The target is a heavy-metal-associated domain-containing protein from Oligoflexus sp., and the sequence used may be just one domain of it. Its binding site spans a helix, a neighbouring strand and the loop after that strand.

Target sequence: MYEFKVEGMSCGHCIQTITKTLNNLDQSAKVVADLASQTIKVESVQDPKLLAAEIEDAGYIVVSTRTL

The starting design is a 94-residue minibinder: PSEAAEYIRENLTRAEADGEGYGEVRANGGNEMYVFRPDPEDPNLVNVFKFRKIGDTTFEFIEQFYITREEFLEILEVAVERGFLSQEDLERYQ

Backbone model:
Amino acid sequence: MYEFKVEGMSCGHCIQTITKTLNNLDQSAKVVADLASQTIKVESVQDPKLLAAEIEDAGYIVVSTRTL
Amino acid sequence: PSEAAEYIRENLTRAEADGEGYGEVRANGGNEMYVFRPDPEDPNLVNVFKFRKIGDTTFEFIEQFYITREEFLEILEVAVERGFLSQEDLERYQ
């Protein structure tokens, strides 16, 4: 499970955009978002670098990545 | 499906829309969030992304499904009726 700190993630629109791009990469991914901390937790078999790249391609900045 | 659209329409407690087919609706006392996107391949379909609130600011993605554009407009009509959107907001989708 990976945790990404994402700058600019402040609304449901942002969460949906990021969730969709991650689901395109891994349809089985479990995604939990927290607006207050601007973090996304992802359970996925994909490489966390690929997950982060997809978030950035969607127009957001990944500040940090952590393996949980 | 039509049953999900009816549930959302009957149970919405908050709505926001941007005039271009993007929208966010809360239901079930704010414990459910639905985000709406136009389908890129079919203008008569709207993608719905369902989230469940699991903390004060924490949301878990549950599922994606489709509703018709007509069903989406009906949801927005209820949102206007309940005072969450203006009639002007609704007209931008029509």

On the target, the helix presents G12, H13, I15, Q16, T17, T19, K20 and N23, the strand runs from V31 to D34, and L35 and A36 lie in the loop. The binder's fifth strand initially pairs with the target strand, while side chains from its sheet rest on the helix. All structures and binding changes described here are computational predictions, not measurements. Each variant is compared with the parent, the best design up to that point.

The first variant combines R37->A, F59->Y and F61->I and is a poorer predicted binder. In the parent, R37 hydrogen-bonds to target H13 and Q16, the backbones of F59 and F61 pair with target A33 and V31, and F61 packs against target T19. The variant cannot be placed reliably, and the loss cannot be assigned to one mutation.

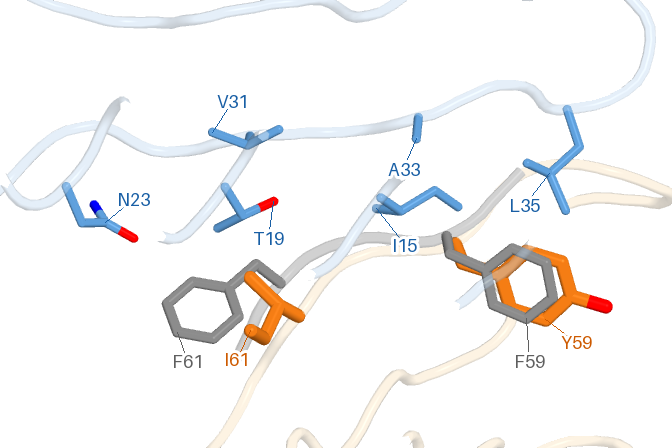
F59->Y and F61->I beside target T19, V31 and A33, with old side chains gray, new ones orange and target residues blue. Each close-up shows one of several predicted models, with close polar atoms joined by dashes; the text goes by what most predictions agree on, which may be fewer bonds.

F61->N gives a predicted loss, with no dependable binding geometry. Asparagine could still offer its backbone to target V31, but this small polar side chain is probably a poor substitute for a ring against target T19.

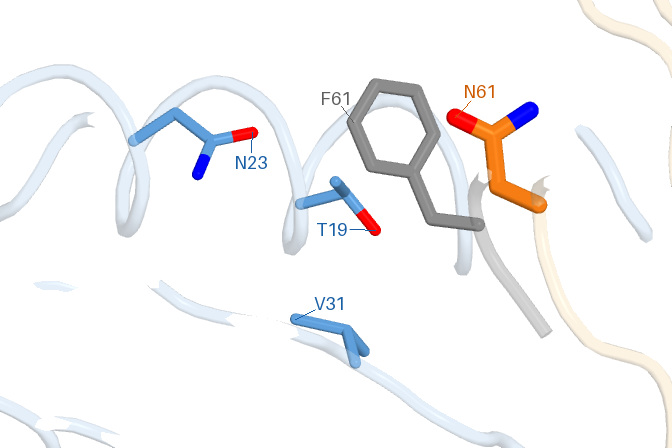
F61->N with target T19, N23 and V31.

F61->L also makes a poorer predicted binder, again without a settled pose. Leucine is nonpolar, so hydrophobicity alone seems insufficient: the size or flat face of phenylalanine may be what suits target T19.

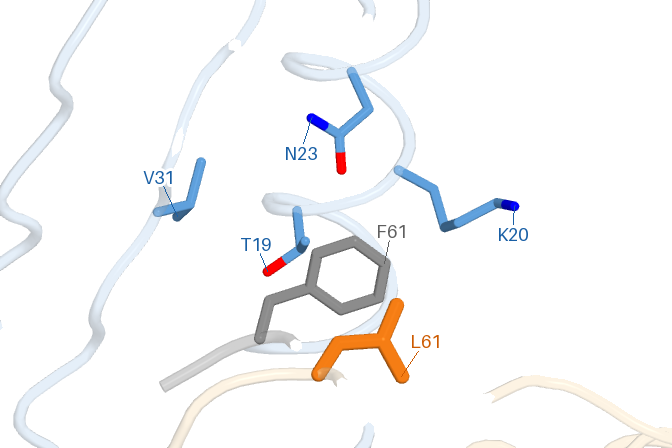
F61->L with target T19, K20, N23 and V31.

With T57->N, the result is a predicted loss. The parent's loop threonine hydrogen-bonds to target D34 and to the backbones of L35 and A36, and packs against A36. The variant's position is uncertain, but asparagine plausibly cannot reproduce the compact fit of a hydroxyl and a methyl group.

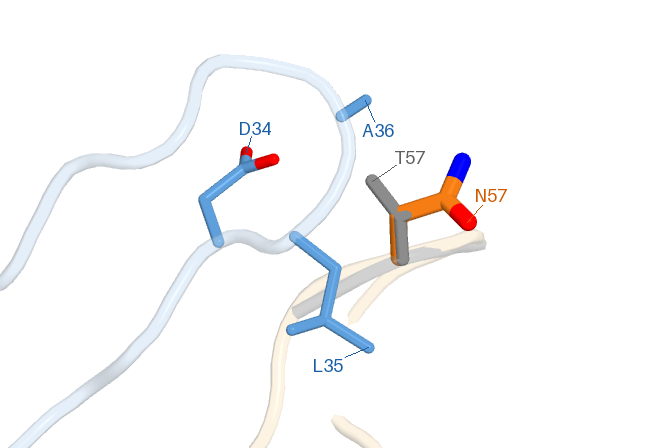
T57->N with target D34, L35 and A36.

F59->W leaves predicted binding about the same, and the parent is kept. The backbone bond to target A33 survives the larger ring, although binder T58 loses its hydrogen bond to target D34.

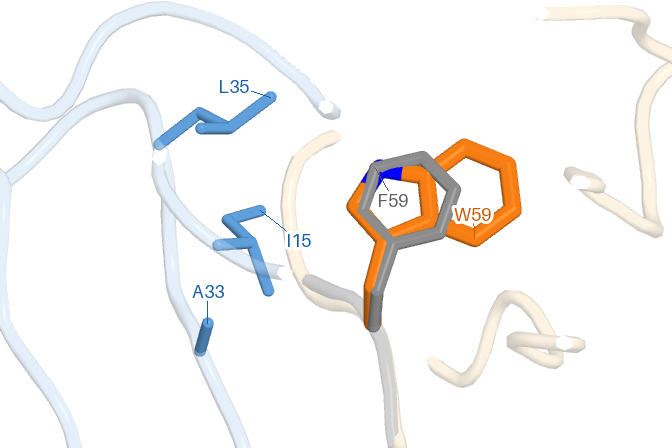
F59->W with target I15, A33 and L35.

F59->G is a poorer predicted binder that the model cannot dock with confidence. Glycine retains the backbone groups that pair with target A33, but its flexibility may loosen the strand that presents them.

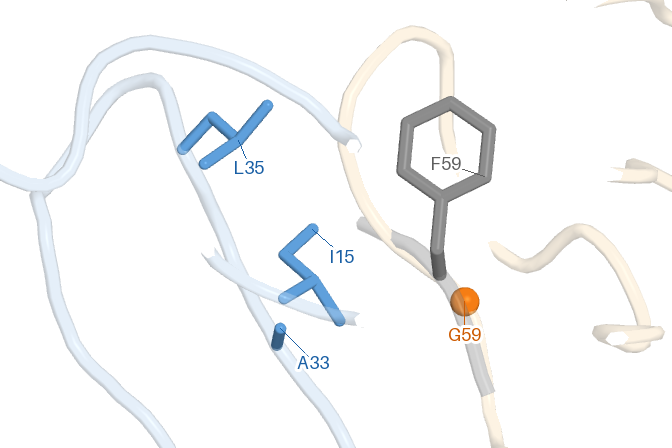
F59->G with target I15, A33 and L35.

A predicted loss follows E60->P, and no reliable complex emerges. Binder E60 packs against target V32 in the middle of the paired strand. Proline lacks an amide hydrogen and restricts the backbone, so it probably distorts the pairing.

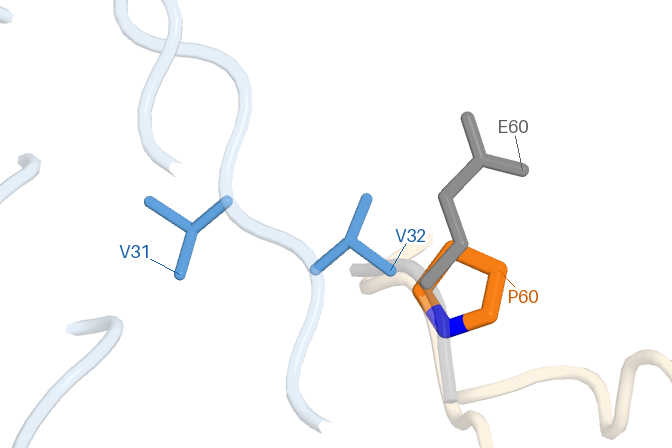
E60->P with target V31 and V32.

F51->M yields a poorer predicted binder. From the fourth strand, F51 lies against target I15, Q16 and T19. Flexible methionine may cover this patch less well than a ring, though the pose is too uncertain to show it.

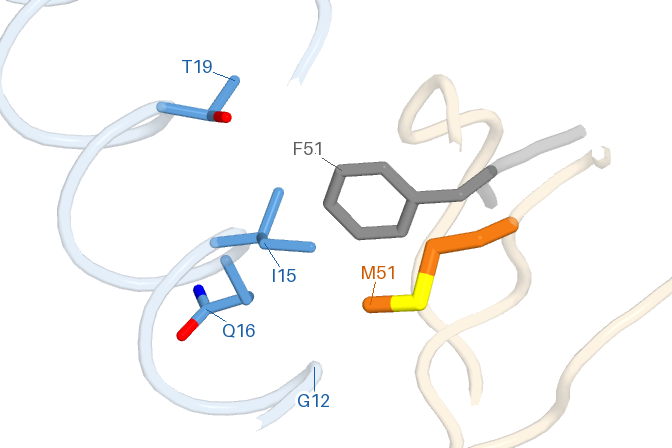
F51->M with target G12, I15, Q16 and T19.

Together, P1->R, F49->Y and F61->L bring a predicted loss and an unresolved interface. In the parent, P1 has no steady target contact, while F49 packs against target Q16 and K20. Since F61->L is unfavourable alone, little can be learned about the other two mutations.

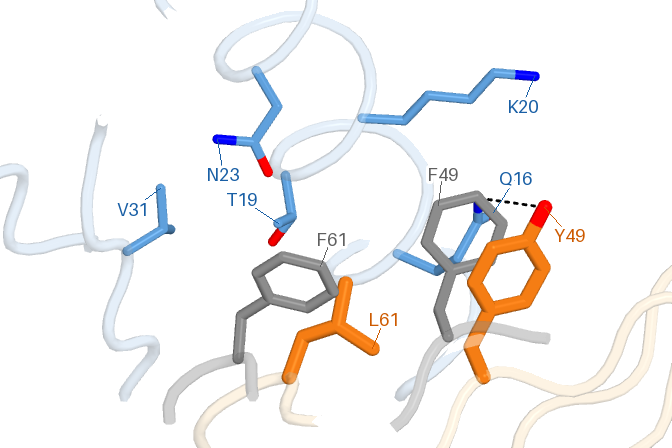
F61->L and F49->Y with target Q16, T19, K20 and V31.

E60->M makes no appreciable difference to predicted binding and is not retained. Methionine rests on target V32 as glutamate does, suggesting that this contact needs no charge.

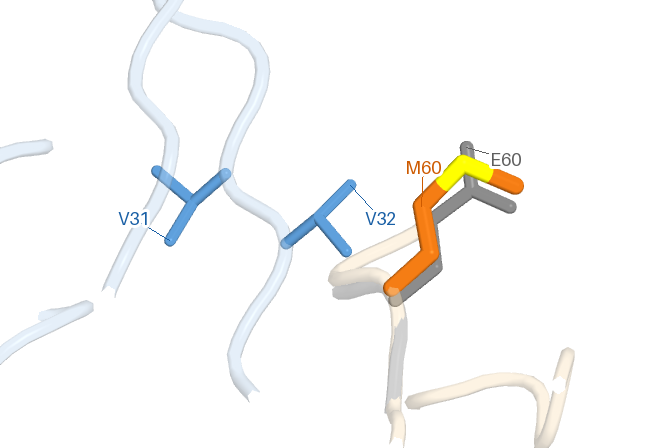
E60->M with target V31 and V32.

The combination V35->T, R37->E and F51->Q is level with the parent in predicted binding. Binder T35 adds a hydrogen bond to target Q16 and contact with G12. E37 gives up target H13, still bonds to Q16 and forms a salt bridge with K20, and the binder's F36 backbone also bonds to Q16. However, Q51 packs only against target I15, and binder T58 loses its bond to target D34. New polar contacts may offset the lost packing, and the parent stays.

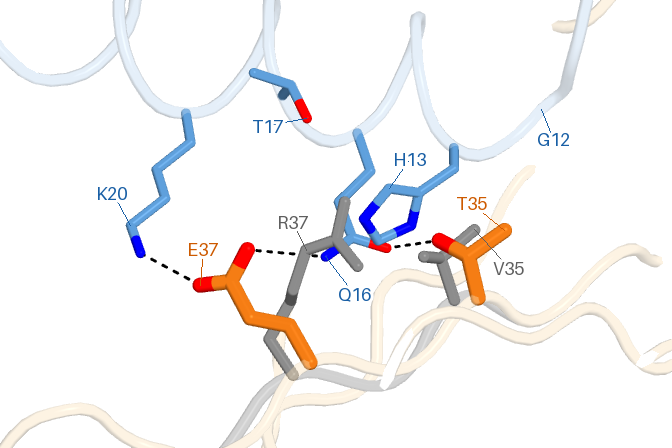
R37->E and V35->T with target G12, H13, Q16 and K20.

F59->Y on its own is essentially neutral for predicted binding. The backbone bond to target A33 persists, while binder R37 stops packing against target H13. Position 59 appears to accept different aromatic rings, and the parent's phenylalanine remains.

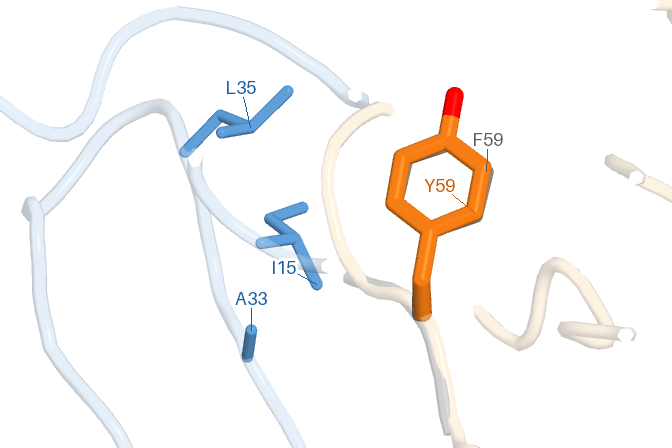
F59->Y with target I15, A33 and L35.

F49->W produces a large predicted gain and becomes the parent. Tryptophan keeps the packing against target Q16 and K20 and extends it to T19. Its broader ring probably covers more of the nonpolar portions of these polar helix residues.

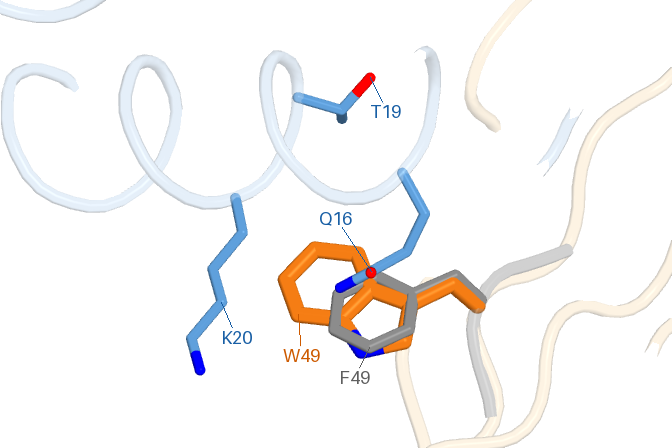
F49->W with target Q16, T19 and K20.

Adding V35->T, N47->E and Q64->M gives a better predicted binder, and all three are carried forward. Threonine, shaped much like valine, keeps the packing against target Q16 and adds a hydrogen bond to it. E47 forms a salt bridge with target K20 where asparagine had no steady contact, although binder R37 now brings its own positive charge near that lysine. Q64, bonded to K20 in the starting design, has no steady contact in the parent, and M64 makes none either. The new polar pairs are plausible sources of the gain, but neither is tested alone.

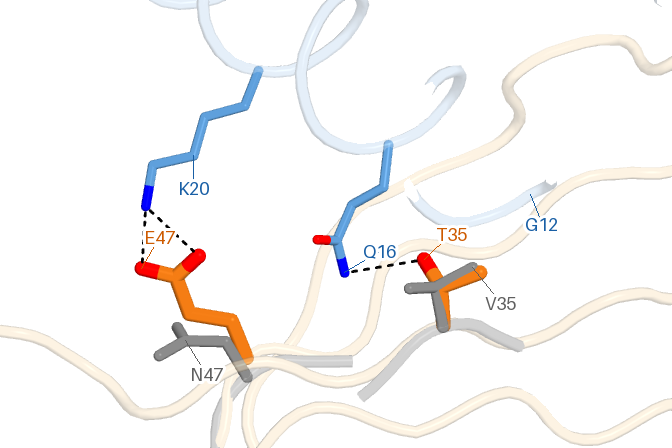
V35->T and N47->E with target G12, Q16 and K20.

R37->Y, T58->S and F61->I together cause a large predicted loss, leaving no trustworthy pose. The parent's R37 bonds to target Q16 and packs against Q16 and K20, T58 both bonds to and packs against target D34, and F61 covers target T19. Losing the F61 ring is a likely contributor, given the earlier single mutations there.

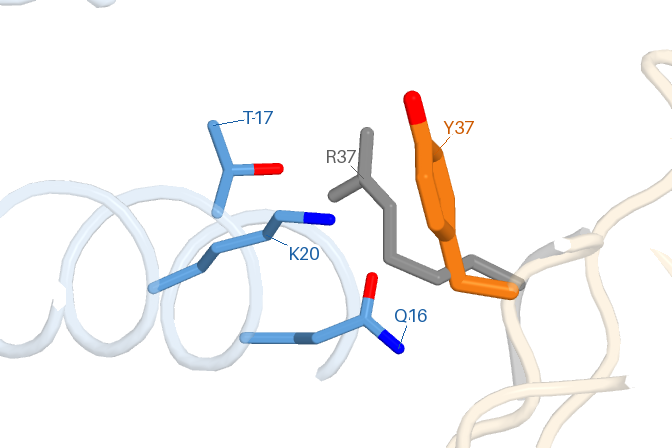
R37->Y with target Q16, T17 and K20, the variant overlaid on the earlier design's pose.

The variant with E47->I, I54->E and E60->Y is a much poorer predicted binder, and its placement is unclear. Isoleucine cannot keep the salt bridge to target K20. The other mutations put a charge and a bulky ring near target V32, which I54 only grazes and E60 packs against. Their separate effects are unknown.

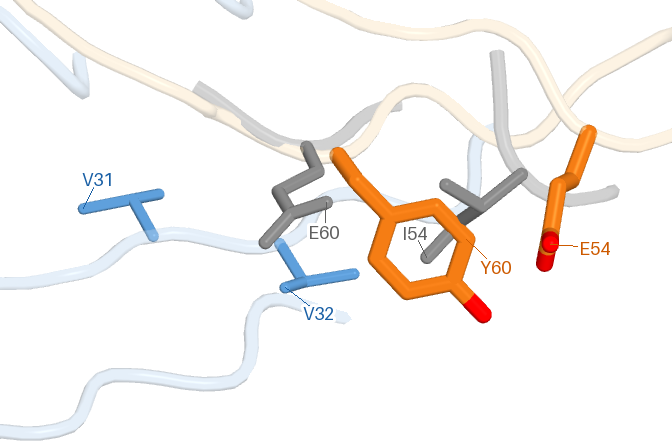
E60->Y and I54->E with target V31 and V32.

T35->A, R37->D and W49->F amount to a predicted loss. Alanine still touches target Q16 but cannot hydrogen-bond through its side chain, and phenylalanine gives up the packing that W49 makes with target T19 and, in this parent, N23. D37 exchanges its contacts with target Q16 for a salt bridge to K20, and binder D18 gains a bond to target H13. These additions apparently do not compensate, consistent with the earlier advantage of tryptophan.

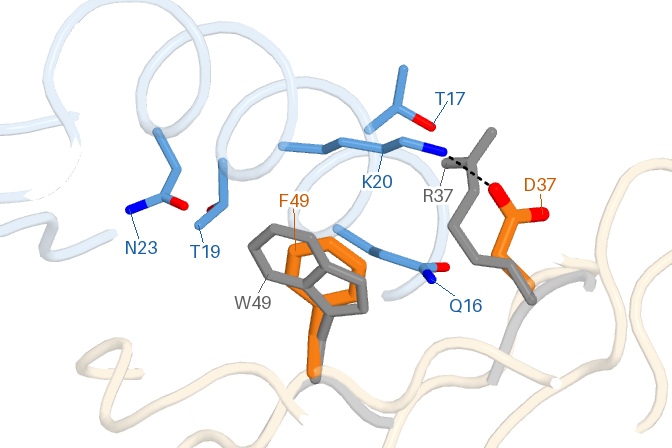
R37->D and W49->F with target Q16, T19, K20 and N23.

E3->R is a much better predicted binder and becomes the parent. Neither side chain at this position in the first helix touches the target steadily. Elsewhere, binder Y22 gains packing against target G12, while M33 loses it, R37 loses its hydrogen bond to target Q16, and F51 no longer packs against Q16. These shifts do not explain the gain, which may be an indirect effect on the binder's fold or charge.

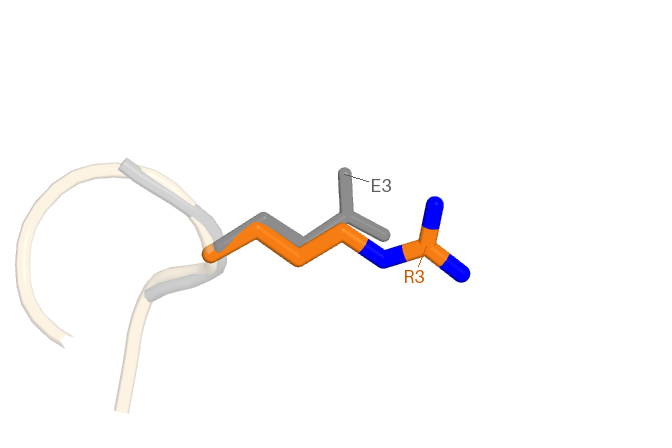
E3->R, with no target residue near enough to be drawn.

Combining D18->E, E24->Q and F59->M leads to a large predicted loss. Binder positions 18 and 24 only brush the target around G12 and H13, and M59 keeps the backbone bond to target A33. Binder Y22, however, loses its packing against target G12 and its hydrogen bonds to the G12 and H13 backbones. New bonds from the binder's F36 backbone to target Q16, and from R37 to Q16 and T17, seem not to make up for this. Which mutation disturbs Y22 is unresolved.

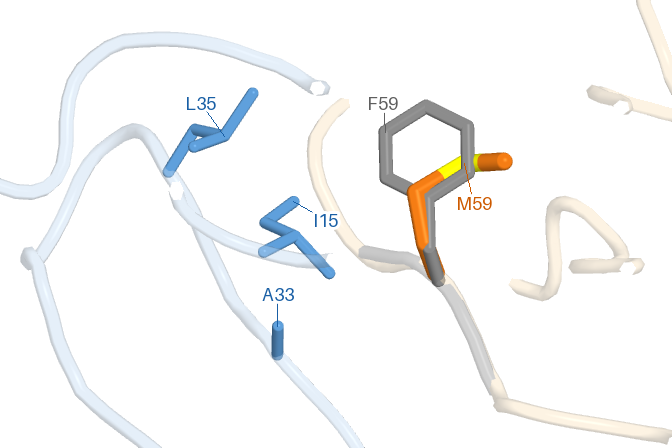
F59->M with target I15, A33 and L35.

The best design overall carries E3->R, V35->T, N47->E, F49->W and Q64->M. It is a much better predicted binder than the starting design, and its interface is modelled with confidence.

Final sequence: PSRAAEYIRENLTRAEADGEGYGEVRANGGNEMYTFRPDPEDPNLVEVWKFRKIGDTTFEFIEMFYITREEFLEILEVAVERGFLSQEDLERYQ

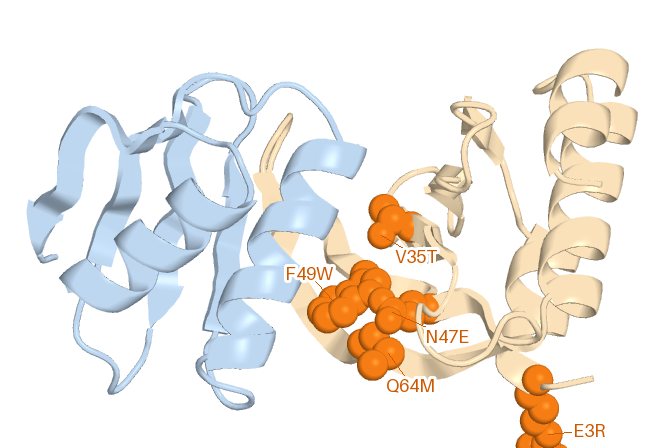
The final complex, with the target pale blue, the binder pale orange and side chains that differ from the start as orange spheres.

For this target, the predictions favor a binder that pairs with the exposed strand and lays aromatic side chains on the helix. The binder backbone at positions 61, 59 and 57 bonds to target V31, A33 and L35, with T57 and T58 engaging D34. Position 59 accepts any of the aromatic residues tried, and position 60 takes glutamate or methionine against target V32. Over the helix, the preferred side chains are tryptophan at 49 and phenylalanine at 51 and 61, all meeting target T19, with Y22 against G12 and H13. A hydroxyl at 35 for target Q16 and an acid at 47 for target K20 are favored as part of a combination, and arginine at 3 is favored for reasons the contacts leave open. The predictions argue against glycine or proline in the pairing strand, asparagine at 57, smaller nonaromatic residues at 61, methionine at 51, and changes that pull Y22 away from the target helix.